Substitutions in a minibinder against a DUF6969 protein

The surface that the binder covers is a patch of nonpolar side chains on neighbouring helices, bordered by acidic residues and by loops with exposed backbone. It belongs to the target, a DUF6969 domain-containing protein from Hyphomicrobiales. All structures and outcomes here come from computation, and none from experiment.

Target sequence: MNSPVRDDPKIDFKSLPRSDLEAMQKAADDMIGVLEQAAQEEKHILIDVLSSTAPDAFTQWQHYPPGDVHDREKGALWFYHAHSEDPEARPWAEHGHFHLFVYTEHVQDGIEPIALPPEPDFELGGLCHLVAISFDQSGTPMRIFTVNRWVAMEWQYPAEEVIRLLDFFDLDNEEYALTSRWLVAALKLFRPQIEWSLRERDIEIARLREKDPEGFSEDEDIEVLSSFPFDLGGQIAAIEEALDA

Starting binder, 63 residues: MSLRRRMAIAHLRAVLKALDSTGEDKTEAIEVAKRSFIRLFNGDDDDDDDIDFLELFEYVRSQ

Folding the sequences together gives this model.
Amino acid sequence: MNSPVRDDPKIDFKSLPRSDLEAMQKAADDMIGVLEQAAQEEKHILIDVLSSTAPDAFTQWQHYPPGDVHDREKGALWFYHAHSEDPEARPWAEHGHFHLFVYTEHVQDGIEPIALPPEPDFELGGLCHLVAISFDQSGTPMRIFTVNRWVAMEWQYPAEEVIRLLDFFDLDNEEYALTSRWLVAALKLFRPQIEWSLRERDIEIARLREKDPEGFSEDEDIEVLSSFPFDLGGQIAAIEEALDA
Amino acid sequence: MSLRRRMAIAHLRAVLKALDSTGEDKTEAIEVAKRSFIRLFNGDDDDDDDIDFLELFEYVRSQ
Repeated sequence: MNSPVRDDPKIDFKSLPRSDLEAMQKAADDMIGVLEQAAQEEKHILIDVLSSTAPDAFTQWQHYPPGDVHDREKGALWFYHAHSEDPEARPWAEHGHFHLFVYTEHVQDGIEPIALPPEPDFELGGLCHLVAISFDQSGTPMRIFTVNRWVAMEWQYPAEEVIRLLDFFDLDNEEYALTSRWLVAALKLFRPQIEWSLRERDIEIARLREKDPEGFSEDEDIEVLSSFPFDLGGQIAAIEEALDA
Repeated sequence: MSLRRRMAIAHLRAVLKALDSTGEDKTEAIEVAKRSFIRLFNGDDDDDDDIDFLELFEYVRSQ
């Protein structure tokens, strides 16, 4: 179902602290460096991830790479999910998307979750979803979005805690290191829009909870809660204009 | 060279690499890549540094 989700976060870049603008500018430089290094190494941030399985292991809903990419020491995890061309799966056409997580050990004591998986094991913990990043069939990023709890089988926490948790998304693994660095850079580059999207997610959650307090988080008709376009050119232009002022 | 143009070049090099790895007729794939580039870099701002996909694509290929 196509919902009219607001997707135009009007960020006032000139009002941001200069240090925030400089961090976003550095993230853009880091992303360029990742892409340049990938080219030198005959790699691609998405194609190499998709090539991680035997051809006969290709099925809808499979995680790429198998076993996900995780760094237990830093407490972060990501995977790519490719799906068939189901026209009802997303409000936009995509090839697939990355899901980005941190482990729940990063969550501050005393923060009440919004929604938990059935029968949660608080000694073991789980994963808290940050955002997803969709890619089109050319391997180009399209949108960043947030999802309902059931989609990522996550432990879901309030937006202000998830915003804090963004700073913990980092991985030092050798496997798919360029992809991990690209994802880290993307989170930093679009930080203001991601913060907006997480707060919009919680506004939508409040609306849904009011209608169905016990079932909203598991309602499979509700998948995407907020999104915004991956406008790389516009983002960089706005950062540079604000810094040049 | 602006940061935006540097990013666009890095992106196009990655796209051209992906296209070379297919070994198939690239006409349709090039059109998909062109639409994706326009979406990715044609933001709604007052920036005068417009990026022409065809011009930049040919520049990258000539390197």

The binder's first helix lays L3, M7 and A10 across the patch, which includes target I32, L35 and I236. Its second helix brings S36 and R39 to target D136, and L40 and F41 to target L232. Each round alters the working design, meaning the best so far, and substitutions are carried forward only when they improve on it.

Round 1. R6→A/K17→F replaces two basic residues on the first helix. R6 forms a salt bridge with target D29 and touches I32, while K17 pairs with target E42. By the model's reckoning, the variant is a far weaker binder than the starting design. It cannot be placed reliably on the target. Long polar side chains may suit this acidic border better, but neither substitution can be singled out.

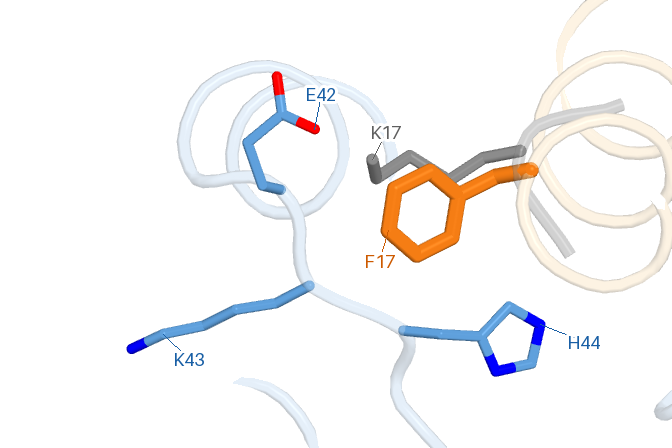
K17→F overlaid on the earlier pose near target E42, K43 and H44, with the old side chain gray, the new one orange and target residues blue. In every panel, a dashed line is a polar contact in that particular model; a bond that most other predictions lack is treated as absent in the text.

Round 2. S36→A/L40→Y alters the second helix, where S36 hydrogen-bonds to target D136 and S138, and L40 rests against target T140, F230 and L232. The predicted effect, judged against the working design, is a reduction in binding. Alanine has no hydroxyl to make those bonds. Tyrosine reaches target P141 and M142 as binder R39 loses them, suggesting that the ring displaces its neighbour.

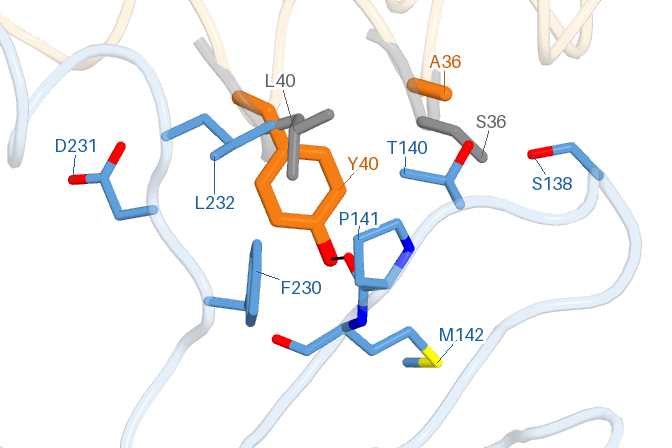
S36→A/L40→Y among target S138, T140, P141, M142, F230 and L232.

Round 3. S2→T/D45→I changes two loop residues. S2 has no lasting contact, and D45 only grazes target G234. With this pair, the binder is expected to bind more avidly, and both substitutions are kept. T2 brushes target E240 and binder I45 finds no steady partner, so direct contacts explain little. The binder may settle differently: its L3 gains a backbone hydrogen bond to target E240, while its K17 loses the salt bridge to target E42.

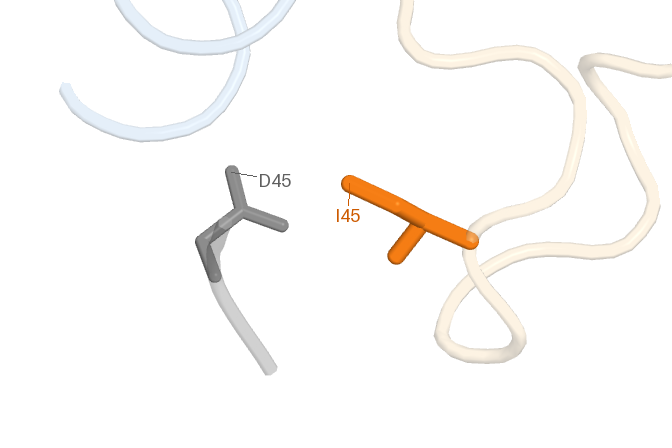
D45→I, with the old binder laid onto the new pose and no target residue near enough to draw.

Round 4. R6→K/A14→Q acts on the first helix, where R6 pairs with target D29 and A14 touches target L35. Predicted target engagement improves relative to the working design, and both are carried forward. K6 gives up the salt bridge. Q14 still touches target L35, adds H44, and hydrogen-bonds to the backbone of K43 and I45. An amide suits exposed loop backbone, making glutamine the likelier contributor, though it is not tested alone.

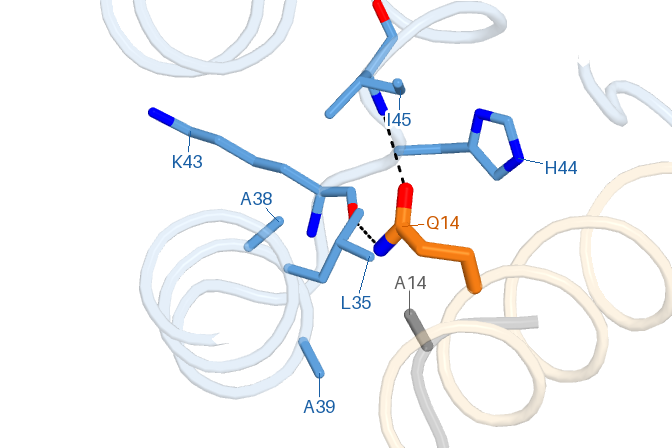
A14→Q beside target L35, A38, A39, K43, H44 and I45.

Round 5. R13→M/R39→K replaces an arginine on each helix. R13 leans on target A39, while R39 pairs with target D136, hydrogen-bonds to the P141 backbone and touches M142. If these substitutions are applied, binding is predicted to fall sharply. No dependable bound structure emerges. Lysine keeps the charge but may fail to span the partners that arginine's broad tip reaches, and the methionine could also contribute.

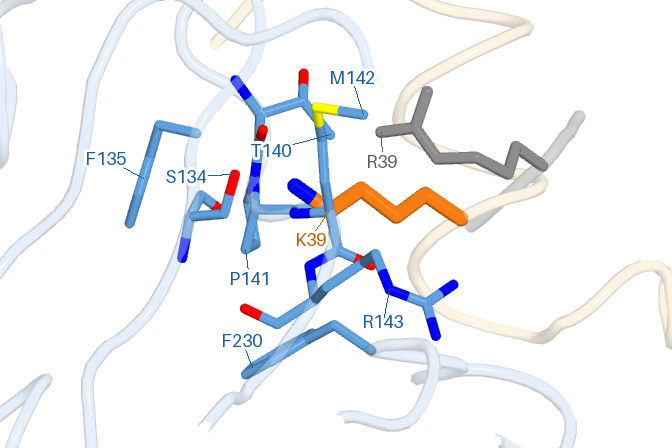
R39→K overlaid on the earlier pose near target T140, P141, M142 and F230.

Round 6. R4→Y/T22→Q changes both ends of the first helix. R4 lies along target G233, I236 and A237, whereas T22 has no regular partner. The model makes this variant a much weaker binder than the working design and leaves its position uncertain. A rigid ring may fit against the target helix less easily than a flexible arginine does.

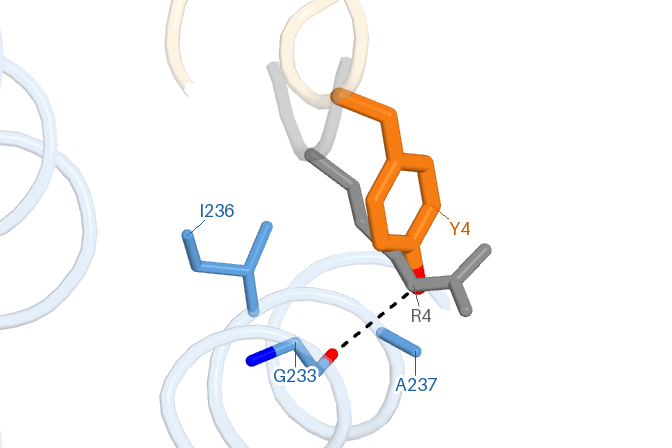
R4→Y beside target G233, I236 and A237.

Round 7. Q14→W/F41→T replaces the glutamine bonded to the backbone of target K43 and I45, and the phenylalanine against target L232. The computed effect on binding is a large reduction, with no trustworthy placement of the binder. Tryptophan probably cannot reproduce the amide's bonds, and threonine offers less nonpolar surface, so either could be responsible.

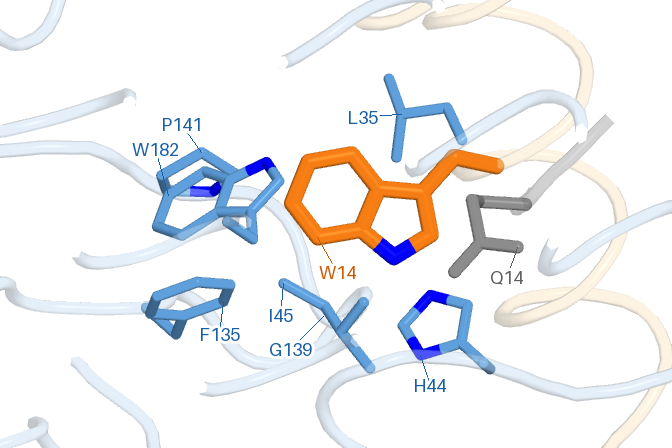
Q14→W among target L35, H44, I45, F135, P141 and W182.

Round 8. V32→F/L40→R alters the second helix, where V32 skims target S138 and L40 sits against target T140, F230 and L232. With these changes, the modelled binder may well bind far less avidly. F32 meets target D136, Q137 and S138. R40 leaves target F230 and L232 and pairs with D136, while binder R39 loses that salt bridge. The new arginine seems to compete with an existing interaction while abandoning a nonpolar site.

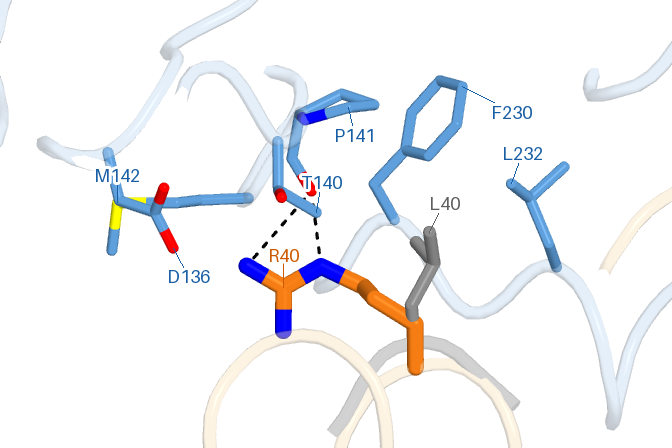
L40→R among target D136, T140, P141, M142, F230 and L232.

Round 9. S36→L/G43→V replaces the serine bonded to target D136 and S138, and a loop glycine with no lasting contact. Computed target engagement is greatly reduced. L36 only skims the serine's partners, and V43 finds none. Lost hydrogen bonds are a plausible cause, although valine could also strain a loop shape that glycine allows.

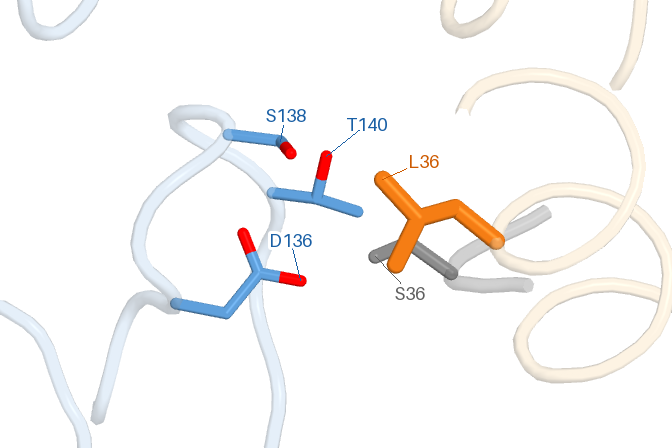
S36→L beside target D136, S138 and T140.

Round 10. L40→Y/F41→A changes second-helix neighbours that both touch target L232. Applying the pair is predicted to send binding steeply down. Y40 retains nonpolar contacts but loses the backbone hydrogen bonds to target L232 and G233, and A41 hardly reaches the target. Binder S36 also loses its hydrogen bonds, suggesting that the redistributed bulk unseats this helix.

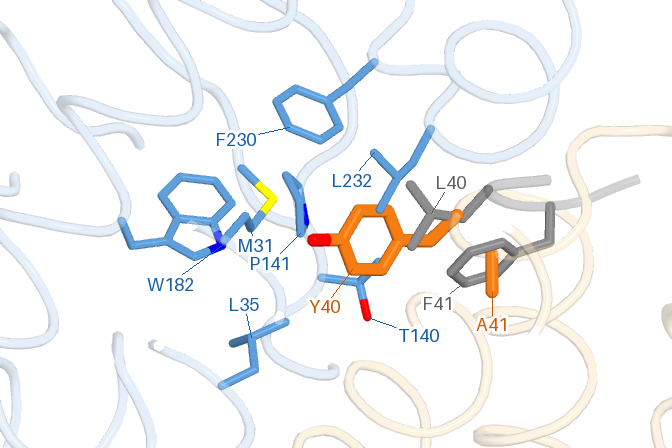
L40→Y/F41→A among target M31, L35, T140, P141, F230 and L232.

Round 11. R4→Y/M7→I alters the first helix, where R4 lies along target G233, I236 and A237, and M7 nestles among target A28, M31, I32, L232 and I236. As modelled, the variant is a far weaker binder than the working design. No reliable complex is found. Isoleucine is nonpolar too, but its shorter, branched shape may not bridge the target helices. Its effect cannot be separated from the tyrosine's.

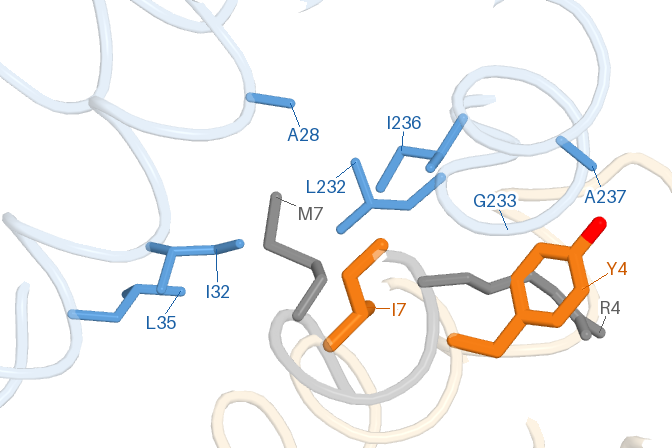
R4→Y/M7→I overlaid on the earlier pose near target A28, I32, L232, G233 and I236.

Round 12. D44→S/D46→P removes two charges from the binder's acidic loop. D44 just reaches target A237, and D46 has no steady partner. The predicted effect on binding is an improvement, and both join the working design. S44 hydrogen-bonds to target D231, which an aspartate would tend to repel. P46 makes no lasting contact but might stiffen the loop, so the credit may be shared.

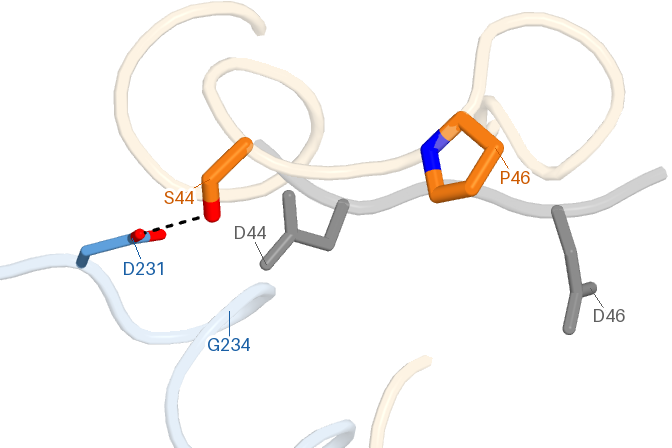
D44→S/D46→P near target D231 and G234.

Round 13. T22→Q/K26→E changes one residue on each helix, neither in steady contact with the target. With these substitutions, the binder is expected to bind about as before, and the working design stands. The new side chains also stay free of the target, which probably explains why even a charge reversal matters little.

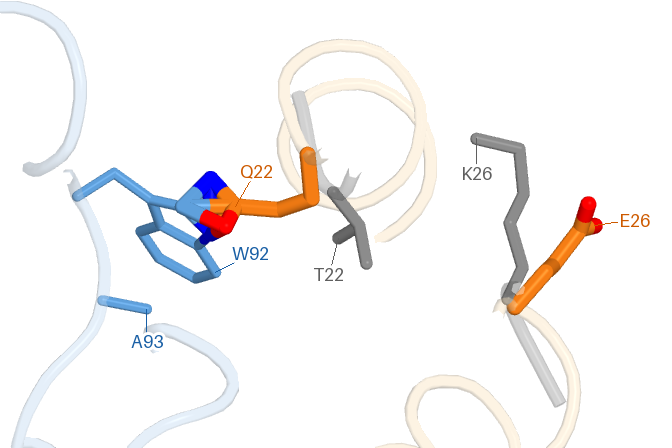
T22→Q/K26→E with target W92 and A93.

Round 14. R4→K/Q14→A shortens R4, which touches target G233 and I236, and removes the amide bonded to target K43 and I45. Modelled target engagement is reduced relative to the working design. K4 retains only target G233, and A14 only target L35. This fits a useful role for the glutamine's hydrogen bonds, though the contact lost at position 4 may also count.

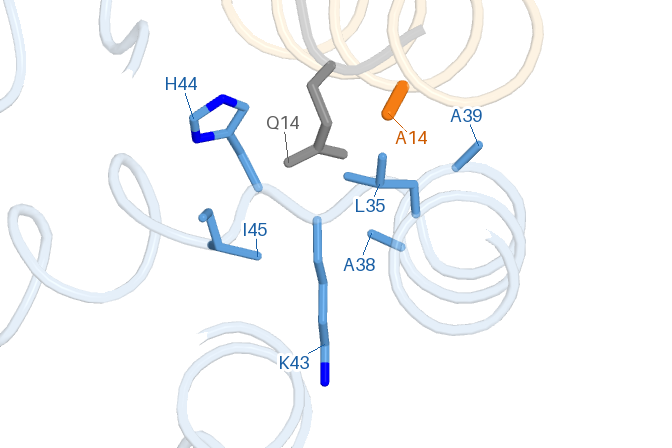
Q14→A beside target L35, A38, A39, K43, H44 and I45.

Round 15. F41→R/I45→Y replaces F41, against target L232, and the binder's loop residue I45, which by now touches target G233. If both are applied, binding is expected to drop greatly. Y45 touches target G233 and A237, but R41 loses target L232. A charged side chain is probably a poor cover for that leucine, though the tyrosine may share the blame.

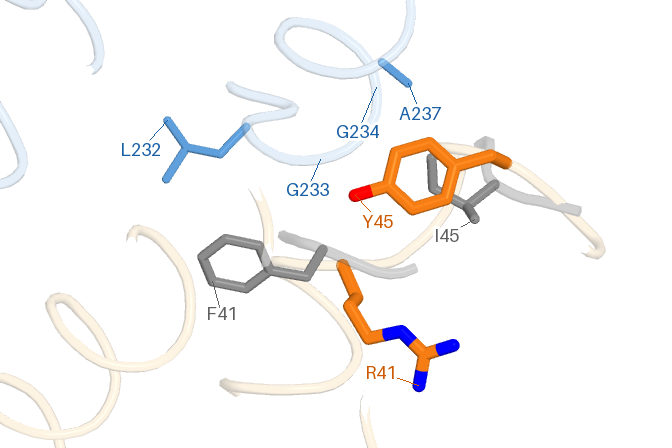
F41→R/I45→Y near target L232, G233, G234 and A237.

Round 16. L3→R/Q14→V replaces L3, which contacts target A28, I32, I236 and E240, and the glutamine bonded to target K43 and I45. By the model's estimate, the variant is a weaker binder than the working design. R3 forms salt bridges with target D29 and E240 but leaves A28 and I32. V14 touches target L35, A39 and H44 without hydrogen bonding. The new charge pairs apparently do not repay these losses.

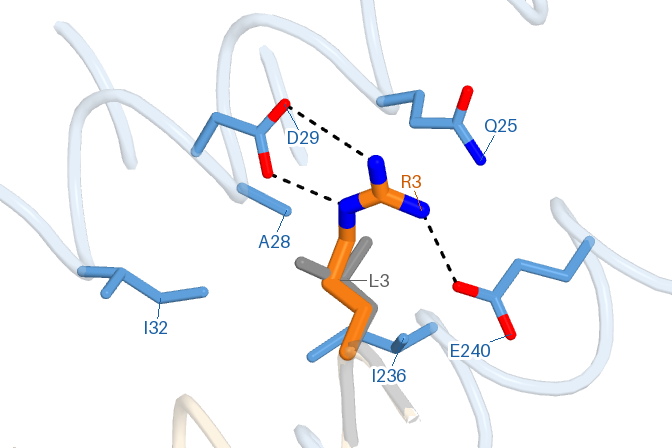
L3→R among target Q25, A28, D29, I32, I236 and E240.

Round 17. L3→Q/H11→F changes the same leucine on the nonpolar patch, and a first-helix histidine touching target T140. Against the working design, the computed effect is a large loss of binding. The bound arrangement is too uncertain to read contacts from. A polar amide may suit the patch poorly, or phenylalanine may not fit where histidine does.

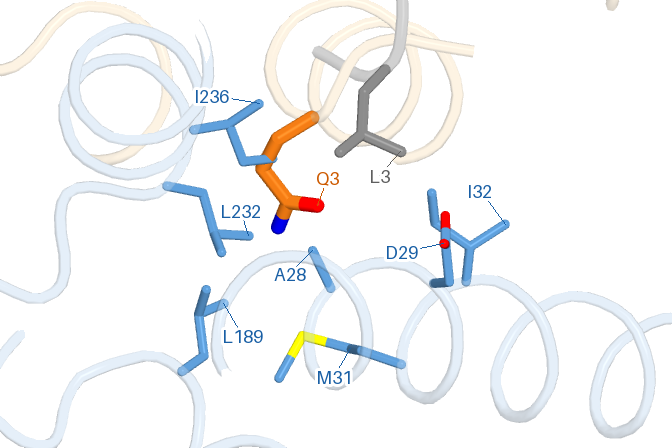
L3→Q overlaid on the earlier pose near target A28, D29, I32, L232 and I236.

Round 18. M7→K/R39→A replaces the methionine between the target helices and the arginine that engages target D136, P141 and M142. With this pair, the binder is predicted to bind much less avidly, and it finds no convincing position. Burying a lysine's charge is likely to be costly, and alanine cannot make arginine's polar contacts, so either might suffice.

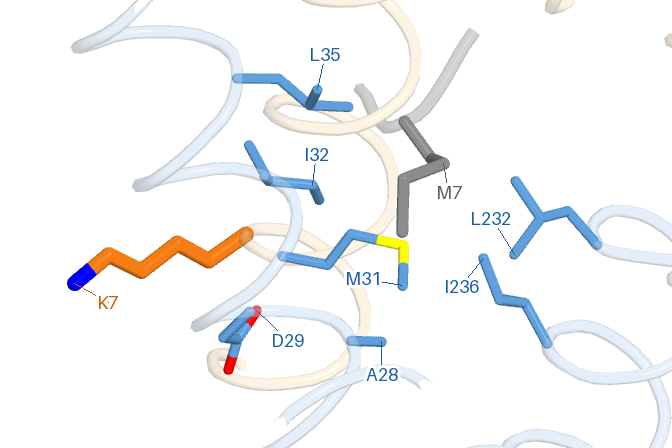
M7→K overlaid on the earlier pose near target A28, M31, I32, L232 and I236.

The best design overall is the one from round 12, carrying S2→T/R6→K/A14→Q/D44→S/D45→I/D46→P. Its interface is modelled with confidence, and it is predicted to bind far better than the start.

Final sequence: MTLRRKMAIAHLRQVLKALDSTGEDKTEAIEVAKRSFIRLFNGSIPDDDDIDFLELFEYVRSQ

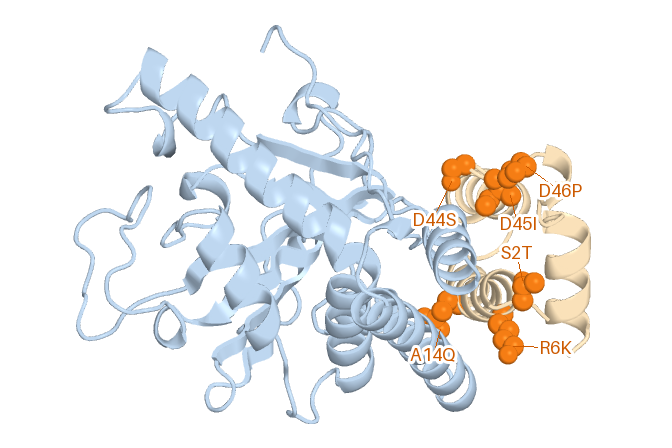
The whole final complex, with the target pale blue, the binder pale orange and side chains that differ from the start as orange spheres.

The predictions favor a binder that covers the target's nonpolar patch with leucine at 3, flexible methionine at 7, leucine at 40 and phenylalanine at 41. Around that centre they favor well-placed polar groups: Q14 for the backbone of target K43 and I45, S36 for target D136 and S138, R39 for target D136 and P141, and S44, in a less acidic loop, for target D231. Because every substitution comes with a partner, these preferences remain inferences.

The same predictions argue against charged or polar residues at binder positions 3, 7 and 41, tyrosine or arginine at 40, tyrosine at 4, and the loss of hydrogen-bonding groups at 14, 36 and 39. They do not favor adding a salt bridge when its price is a nonpolar contact at the centre.